# Mutating a nanobody against ribosomal RNA large subunit methyltransferase H

The starting design is a nanobody that sets all three CDR loops against a patch of helices, loops and a strand on its target, ribosomal RNA large subunit methyltransferase H from Gammaproteobacteria. Every structure and outcome here comes from computation rather than experiment.

Target sequence: MRISLISAANRMPDWVNSAVKDYQQRLGKDIQLQIVDIPLNKRGKNANITKFMEKEGQLMLRAAKSSDHLIALDVKGTRLSTEKMSAKFNDFLHQGVNIALLMGGPEGLSEQCKQACKTHWSLSDLTLPHPLARVLVTEQIYRCWSILHGHPYHK

Starting nanobody: QVQLVESGGGLVQPGGSLRLSCAASGITSKGPVMGWYRQAPGKQRELVARSLTDEVTDYADSVKGRFTISRDNDKSTVYLQMNSLKPEDTAVYYCNIHGYDDERGETWESWGQGTQVTVSS

A model of the two together, with the target as the first chain:
């Protein structure tokens, strides 16, 4: 199963990239995590935020494959325990379904991105800066994998 | 409730053209995804084309360059222009519309009843 984490984001600090890479490399062959970054438009003094969100969102949707199951990462989405999220990943694995997780920029996901996603997930009620959110998402994917394989990490 | 009315199917000869229409009523969110799927006898339903946004569209590889999806947001209507039709395009074509109700925090999806397209000499 391929999971694409598609994010509207600027360059991440090296510690974030190292943490993400560590979890990517620990995943078994049955889950391939790909990181896809959509550059943020510069939010200047007179920026049209809605226009930038729409442009970034269109690029995010184009980055996803047409066969991907689109999931919005949104604080208003359905809250899932790690165990329930692992069960959902297991279902996608057995169905042969690939996943695109969409993570918005500073203002969140565009309306068009939210409309396009058939699944909306909330991984935390906390407000997190994008670097920490990226690490959290990748850690949770690995933790879900560890549950499916009985690996002691999940305990 | 979102309701869908499909039209424009029929019998055509190979190389012919058809235009499918799907009019929706009861849409409460802005910017839903609108699309067309098809199912041939003994096969699984497959994506034909969808309009994710006014500017972002998806097509199945088998129809690229022959089929064009378009939408009229004011009329809540999606169209599929099908040109250079082949016998392999014979199927029931289903309109699909889905979106997200931000007020209720829920996704929604609706399917049309389907319209038959038959390409035969």
């Amino acid at each position: 199963m391929r999971i694409s984490l598609i994010s509207a984001a600027n360059r991440m600090p090296d510690w974030v990239n190292s943490a993400v890479k560590d979890y990517q490399q620990r995943l078994g062959k049955d889950i391939q995590l790909q990181i896809v970054d959509i550059p943020l438009n510069k939010r200047g003094k007179n920026a049209n935020i809605t226009k930038f969100m729409e442009k970034e969102g269109q690029l995010m949707l184009r980055a996803a494959k047409s066969s991907d199951h689109l999931i919005a990462l949104d604080v208003k989405g359905t809250r899932l325990s790690t165990e329930k999220m692992s069960a959902k990943f297991n279902d996608f694995l057995h169905q042969g379904v690939n996943i695109a997780l969409l993570m918005g920029g500073p203002e969140g996901l565009s309306e068009q991105c939210k409309q396009a996603c058939k699944t909306h997930w909330s991984l935390s009620d906390l407000t997190l800066p994008h670097p920490l959110a990226r690490v959290l998402v990748t850690e949770q994917i690995y933790r879900c994998w560890s549950i499916l394989h009985g690996h002691p990490y999940h305990k | 409730q979102v309701q869908l009315v499909e039209s424009g199917g029929g019998l055509v000869q190979p190389g012919g053209s058809l235009r499918l229409s799907c009019a929706a009523s009861g849409i409460t969110s802005k910017g839903p995804v609108m699309g067309w799927y098809r199912q041939a006898p003994g096969k699984q339903r497959e994506l034909v084309a969808r309009s994710l946004t006014d500017e972002v569209t998806d097509y199945a590889d088998s129809v690229k360059g022959r089929f064009t999806i378009s939408r009229d947001n004011d009329k809540s209507t999606v169209y599929l222009q099908m040109n250079s039709l082949k016998p392999e395009d014979t199927a029931v074509y289903y309109c699909n519309i889905h979106g997200y109700d931000d007020e209720r925090g829920e996704t929604w999806e609706s399917w049309g009843q389907g319209t038959q397209v038959t390409v035969s000499s």

Numbering runs sequentially along each chain, with no antibody scheme, and mutations are always in the binder.

In CDR1, Ser29 hydrogen-bonds to target Gln115 and Val33 rests on target Ala116. CDR2 covers target Gln58, Arg62, Ser66 and Gln112. In CDR3, His98, Tyr100 and Thr107 lie along the target stretch from Lys114 to His120, while Asp102 forms salt bridges with target Lys76 and Lys114, and Glu109 pairs with target Lys118. Each variant is compared with the template, meaning the best design so far.

## 1. Tyr100→Asp

Tyr100→Asp comes out far behind in the prediction. The tyrosine lies against target Lys114, Gln115 and His120, and its backbone hydrogen-bonds to Gln115. With aspartate, the nanobody cannot be placed reliably. An acid near lysines might look attractive, but it probably cannot replace the broad surface of the ring.

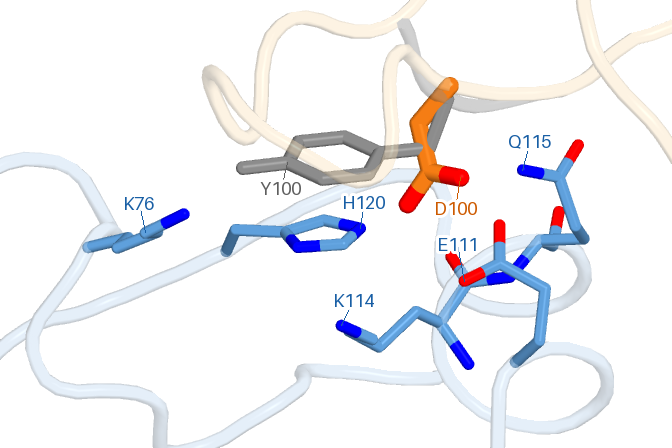
Tyr100→Asp laid onto the earlier pose, with the old side chain gray, the new one orange, and target residues including Lys114, Gln115 and His120 blue. Each close-up shows one of several predicted models, with close polar atoms joined by dashes; the text follows the consensus of the predictions, so the two can differ.

## 2. Trp108→Tyr

Trp108→Tyr is predicted to be helpful and enters the template. Tryptophan at this CDR3 position makes no consistent target contact, whereas tyrosine grazes target Gln115. Meanwhile, binder Asp102 loses its salt bridge to target Lys76, so the contacts do not readily explain the gain.

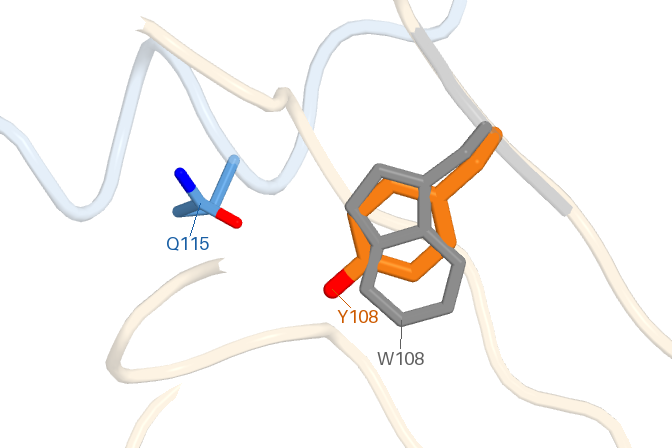
Trp108→Tyr beside target Gln115.

## 3. Tyr100→Gly

The calculation strongly disfavors Tyr100→Gly. The ring's contacts with target Lys114, Gln115 and His120 give way to an uncertain placement. Glycine removes the side chain and loosens the backbone, and either could unsettle CDR3.

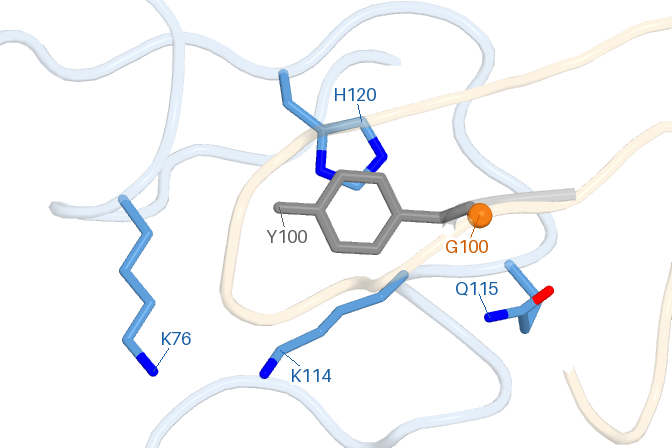
Tyr100→Gly laid onto the earlier pose, with target Lys76, Lys114, Gln115 and His120.

## 4. Leu52→Gln, Tyr100→Arg and Tyr108→Ile

Together, Leu52→Gln, Tyr100→Arg and Tyr108→Ile make a much poorer predicted binder. In the template, Leu52 lightly touches target Leu61 and Ala116, and Tyr108 brushes target Gln115. The variant has no dependable pose. Losing Tyr100 is a plausible cause, given the single mutations there, but the three effects cannot be separated.

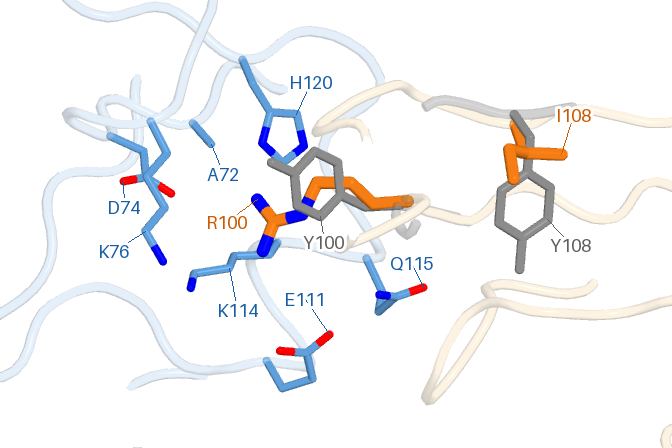
Tyr100→Arg and Tyr108→Ile laid onto the earlier pose, near target Lys114, Gln115 and His120.

## 5. Pro32→Lys, Asp58→Ser and Tyr100→Lys

The combination of Pro32→Lys, Asp58→Ser and Tyr100→Lys scores far below the template. Beforehand, Pro32 skims target Gln115 and Asp58 rests on target Ser66; afterwards, no convincing complex emerges. Besides removing the Tyr100 ring, this variant brings positive charge toward a lysine-rich surface, which may add to the cost.

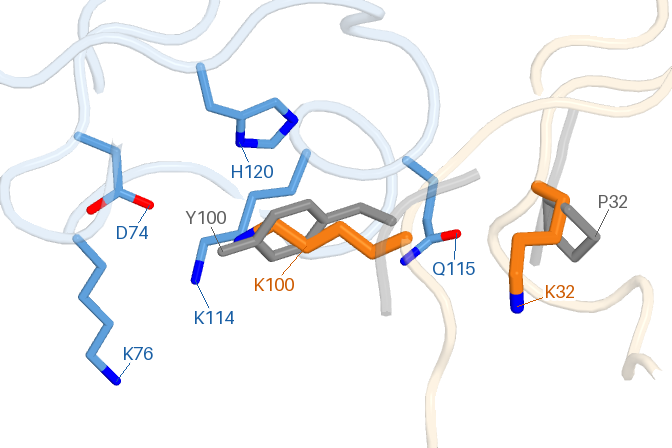
Tyr100→Lys and Pro32→Lys laid onto the earlier pose, near target Lys76, Lys114 and Gln115.

## 6. Gly99→Pro

Gly99→Pro is predicted to be very harmful. Glycine has only a glancing contact with target Gln115, yet proline leaves the docking unresolved. Proline restricts backbone angles, so it may deny CDR3 the shape that positions neighboring His98 and Tyr100.

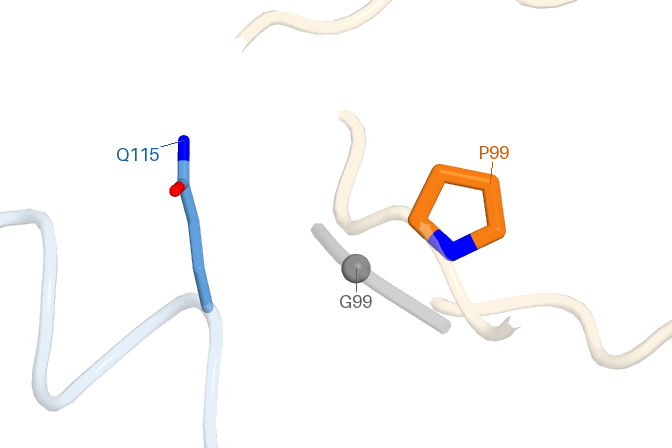
Gly99→Pro beside target Gln115.

## 7. Asp58→Ala

Asp58→Ala scores about level with the template and is not kept. Aspartate sits against target Ser66, while alanine grazes target Asn90 and Asp91 in a different pose. Because the nanobody has moved, the tie says little about how alanine would suit the original site.

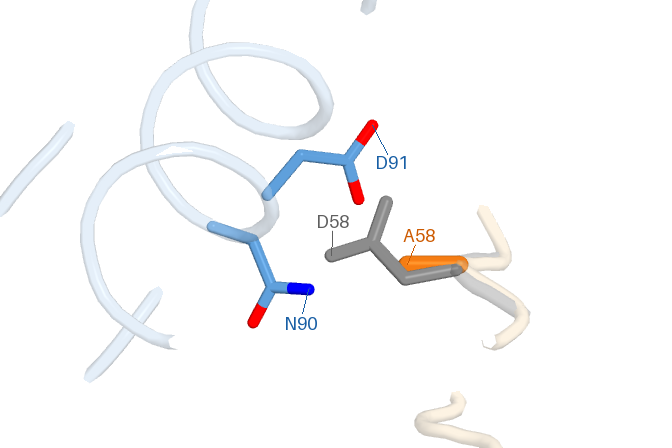
Asp58→Ala with the old binder laid onto the new pose, near target Asn90 and Asp91.

## 8. Asp58→Phe, Asp102→Asn and Tyr108→Trp

With Asp58→Phe, Asp102→Asn and Tyr108→Trp, the variant comes out ahead in the prediction and becomes the template. Phe58 reaches target Lys65 as well as Ser66. Asp102 had no stable contact in the outgoing template, but Asn102 hydrogen-bonds to target Glu111. The restored Trp108 gives up the light touch on target Gln115, and binder Glu55 gains a salt bridge with target Arg62. This variant alone cannot show which mutation matters.

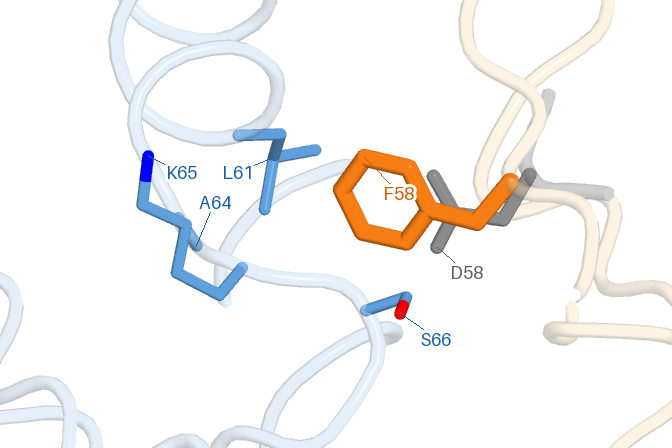
Asp58→Phe with target Leu61, Ala64, Lys65 and Ser66.

## 9. Phe58→Asp

The reversion Phe58→Asp is favored by the calculation and carried forward. Aspartate keeps the contact with target Ser66 but not Lys65, and the salt bridge from binder Glu55 to target Arg62 disappears. Those losses do not explain an improvement, although an acid may suit this basic neighborhood better than a hydrophobic ring. Phenylalanine was apparently a passenger in the previous gain.

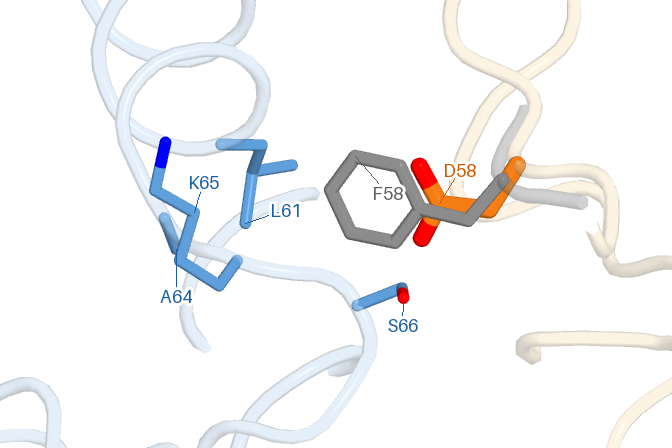
Phe58→Asp with target Leu61, Ala64, Lys65 and Ser66.

## 10. Arg50→Tyr, Gly99→Asp and Tyr100→Glu

Combining Arg50→Tyr, Gly99→Asp and Tyr100→Glu gives a far poorer predicted binder. The template's Arg50 hydrogen-bonds to the backbone of target Ser66, while Gly99 and Tyr100 meet target Gln115. The variant finds no reliable placement. Both CDR2 and CDR3 are altered, so no single mutation can take the blame.

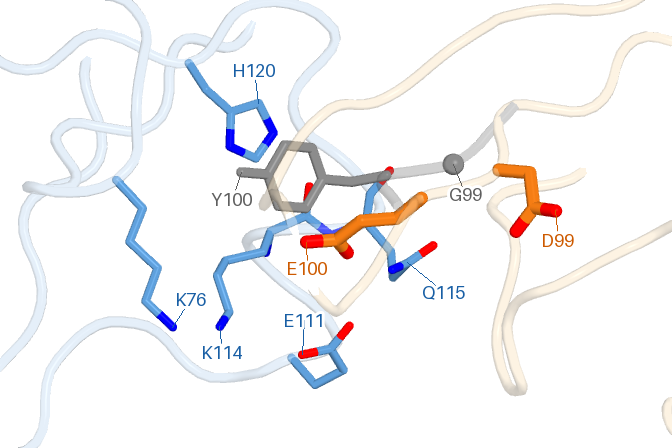
Tyr100→Glu and Gly99→Asp laid onto the earlier pose, near target Lys114, Gln115 and His120.

## 11. Gly99→Phe

Gly99→Phe falls far behind in the prediction. Like glycine, phenylalanine only brushes target Gln115, but contacts shift elsewhere. Binder Arg50 trades the backbone of target Ser66 for that of Asp68, and binder Leu52 moves from target Leu61 to Leu70. Binder Leu47 meets target Ser67, and binder Glu55 stops leaning on target Gln58. Taken with the proline result, this suggests that position 99 needs glycine's small size or backbone freedom.

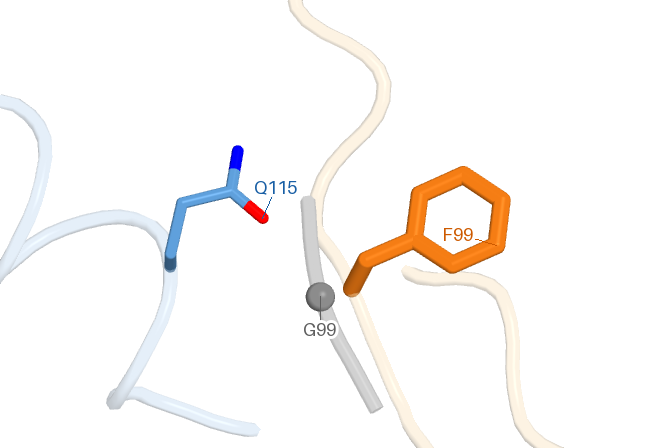
Gly99→Phe beside target Gln115.

## 12. Glu55→Gln

Glu55→Gln is predicted to be harmless but no real help, so the template stands. Both residues lie against target Gln58 and make a backbone hydrogen bond to target Arg62. Glutamine adds a hydrogen bond to target Gln58, while binder Leu52 loses its hold on target Leu61. The negative charge here seems dispensable.

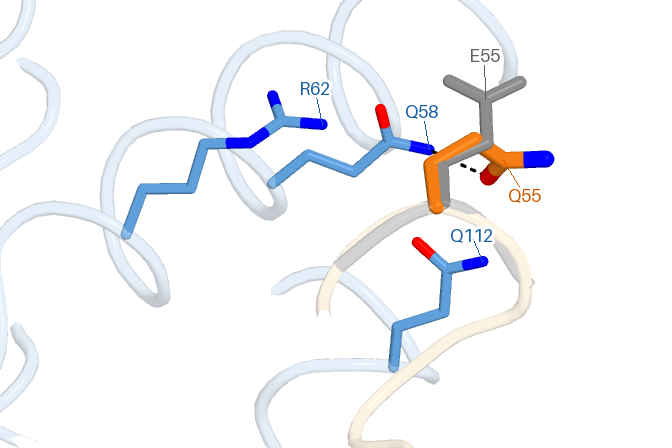
Glu55→Gln with target Gln58, Arg62 and Gln112.

## 13. Leu52→Tyr, Thr53→Ile and Thr107→Asp

Leu52→Tyr, Thr53→Ile and Thr107→Asp are, as a set, heavily disfavored by the calculation. The original residues fit against target Leu61, Gln112 and Lys118, respectively, and the variant has no trustworthy pose. Extra bulk in CDR2 may crowd the interface, and any attraction between Asp107 and target Lys118 fails to rescue it, but the individual effects are unknown.

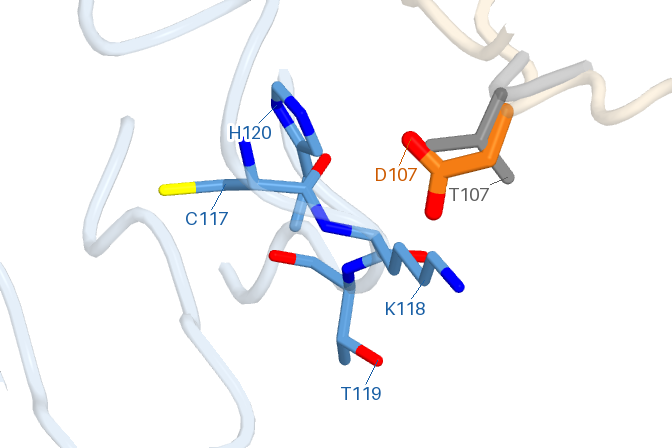
Thr107→Asp laid onto the earlier pose, with target Cys117, Lys118, Thr119 and His120.

## 14. His98→Met

His98→Met scores below the template. Both side chains rest against target Ala116 and Lys118, so the contacts leave the drop unexplained. A flat, polar ring may simply fit better than a flexible thioether.

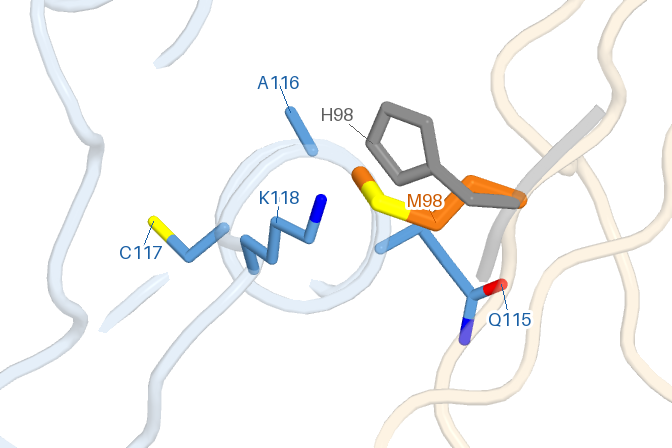
His98→Met with target Gln115, Ala116, Cys117 and Lys118.

## 15. Gly31→Pro

Gly31→Pro yields a poorer predicted binder. Either residue just skims target Gln115, but the binder's grip on that glutamine changes: Val33 now leans on it, His98 hydrogen-bonds to its backbone, and Ser29 loses its hydrogen bond. A stiffer CDR1 may cost more than the new contacts return.

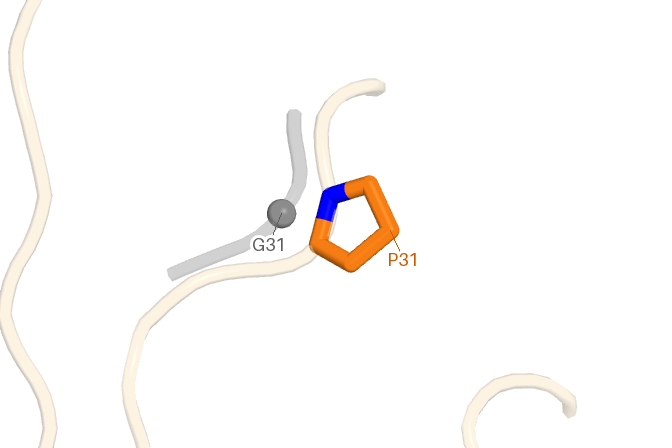
Gly31→Pro, with no target residue near enough to be drawn.

## 16. Pro32→Ser

The prediction puts Pro32→Ser far behind the template. The faint contact with target Gln115 persists, but binder Ser29 loses its hydrogen bond there, and binder Glu55 no longer rests on target Gln58. Binder Arg50 switches from the backbone of target Ser66 to that of Asp68, while framework residues Tyr37 and Leu47 reach target Lys118 and Ser67. The shift resembles that of Gly99→Phe, suggesting that proline helps hold the loop shape that seats the nanobody.

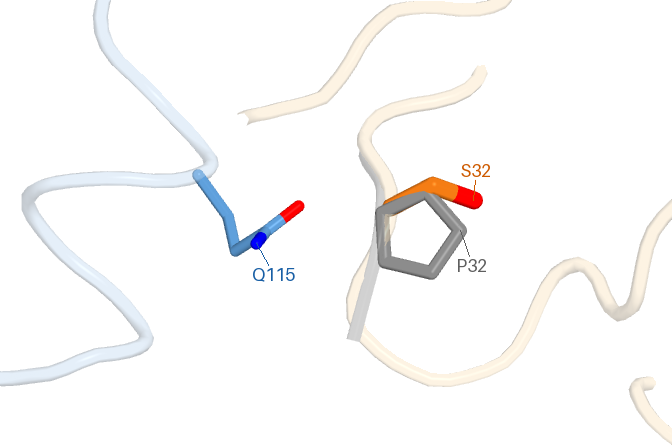
Pro32→Ser beside target Gln115.

## The final design and what this target wants

The best design overall is variant 9: QVQLVESGGGLVQPGGSLRLSCAASGITSKGPVMGWYRQAPGKQRELVARSLTDEVTDYADSVKGRFTISRDNDKSTVYLQMNSLKPEDTAVYYCNIHGYDNERGETWESWGQGTQVTVSS

It scores far above the start and has a confident predicted interface. Because positions 58 and 108 both reverted, its only net mutation is Asp102→Asn, which isolates that change as the source of the overall gain. The likely reason is that an amide can donate a hydrogen bond to target Glu111, whereas a carboxylate would repel it.

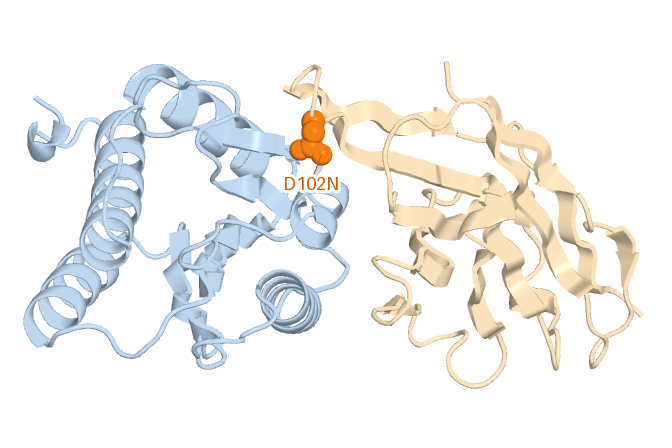
The final complex, with the target pale blue, the binder pale orange and the Asp102→Asn side chain as orange spheres.

The predictions favor a CDR3 with tyrosine at 100 against target Lys114, Gln115 and His120, and a neutral hydrogen-bond donor at 102 facing target Glu111. They prefer histidine to methionine at 98, which joins Thr107 and the acidic Glu109 around target Lys118. The favored pose also keeps binder Ser29 bonded to target Gln115, binder Arg50 bonded to the backbone of target Ser66, and binder Leu52, Thr53 and Val56 against the target's helices. Binder position 55 accepts an acid or its amide, and 58 does better with aspartate than phenylalanine.

The calculations argue against small or charged replacements for Tyr100, and against disturbing binder Gly31, Pro32 or Gly99. Those three hardly meet the target, but they appear to shape the loops that do.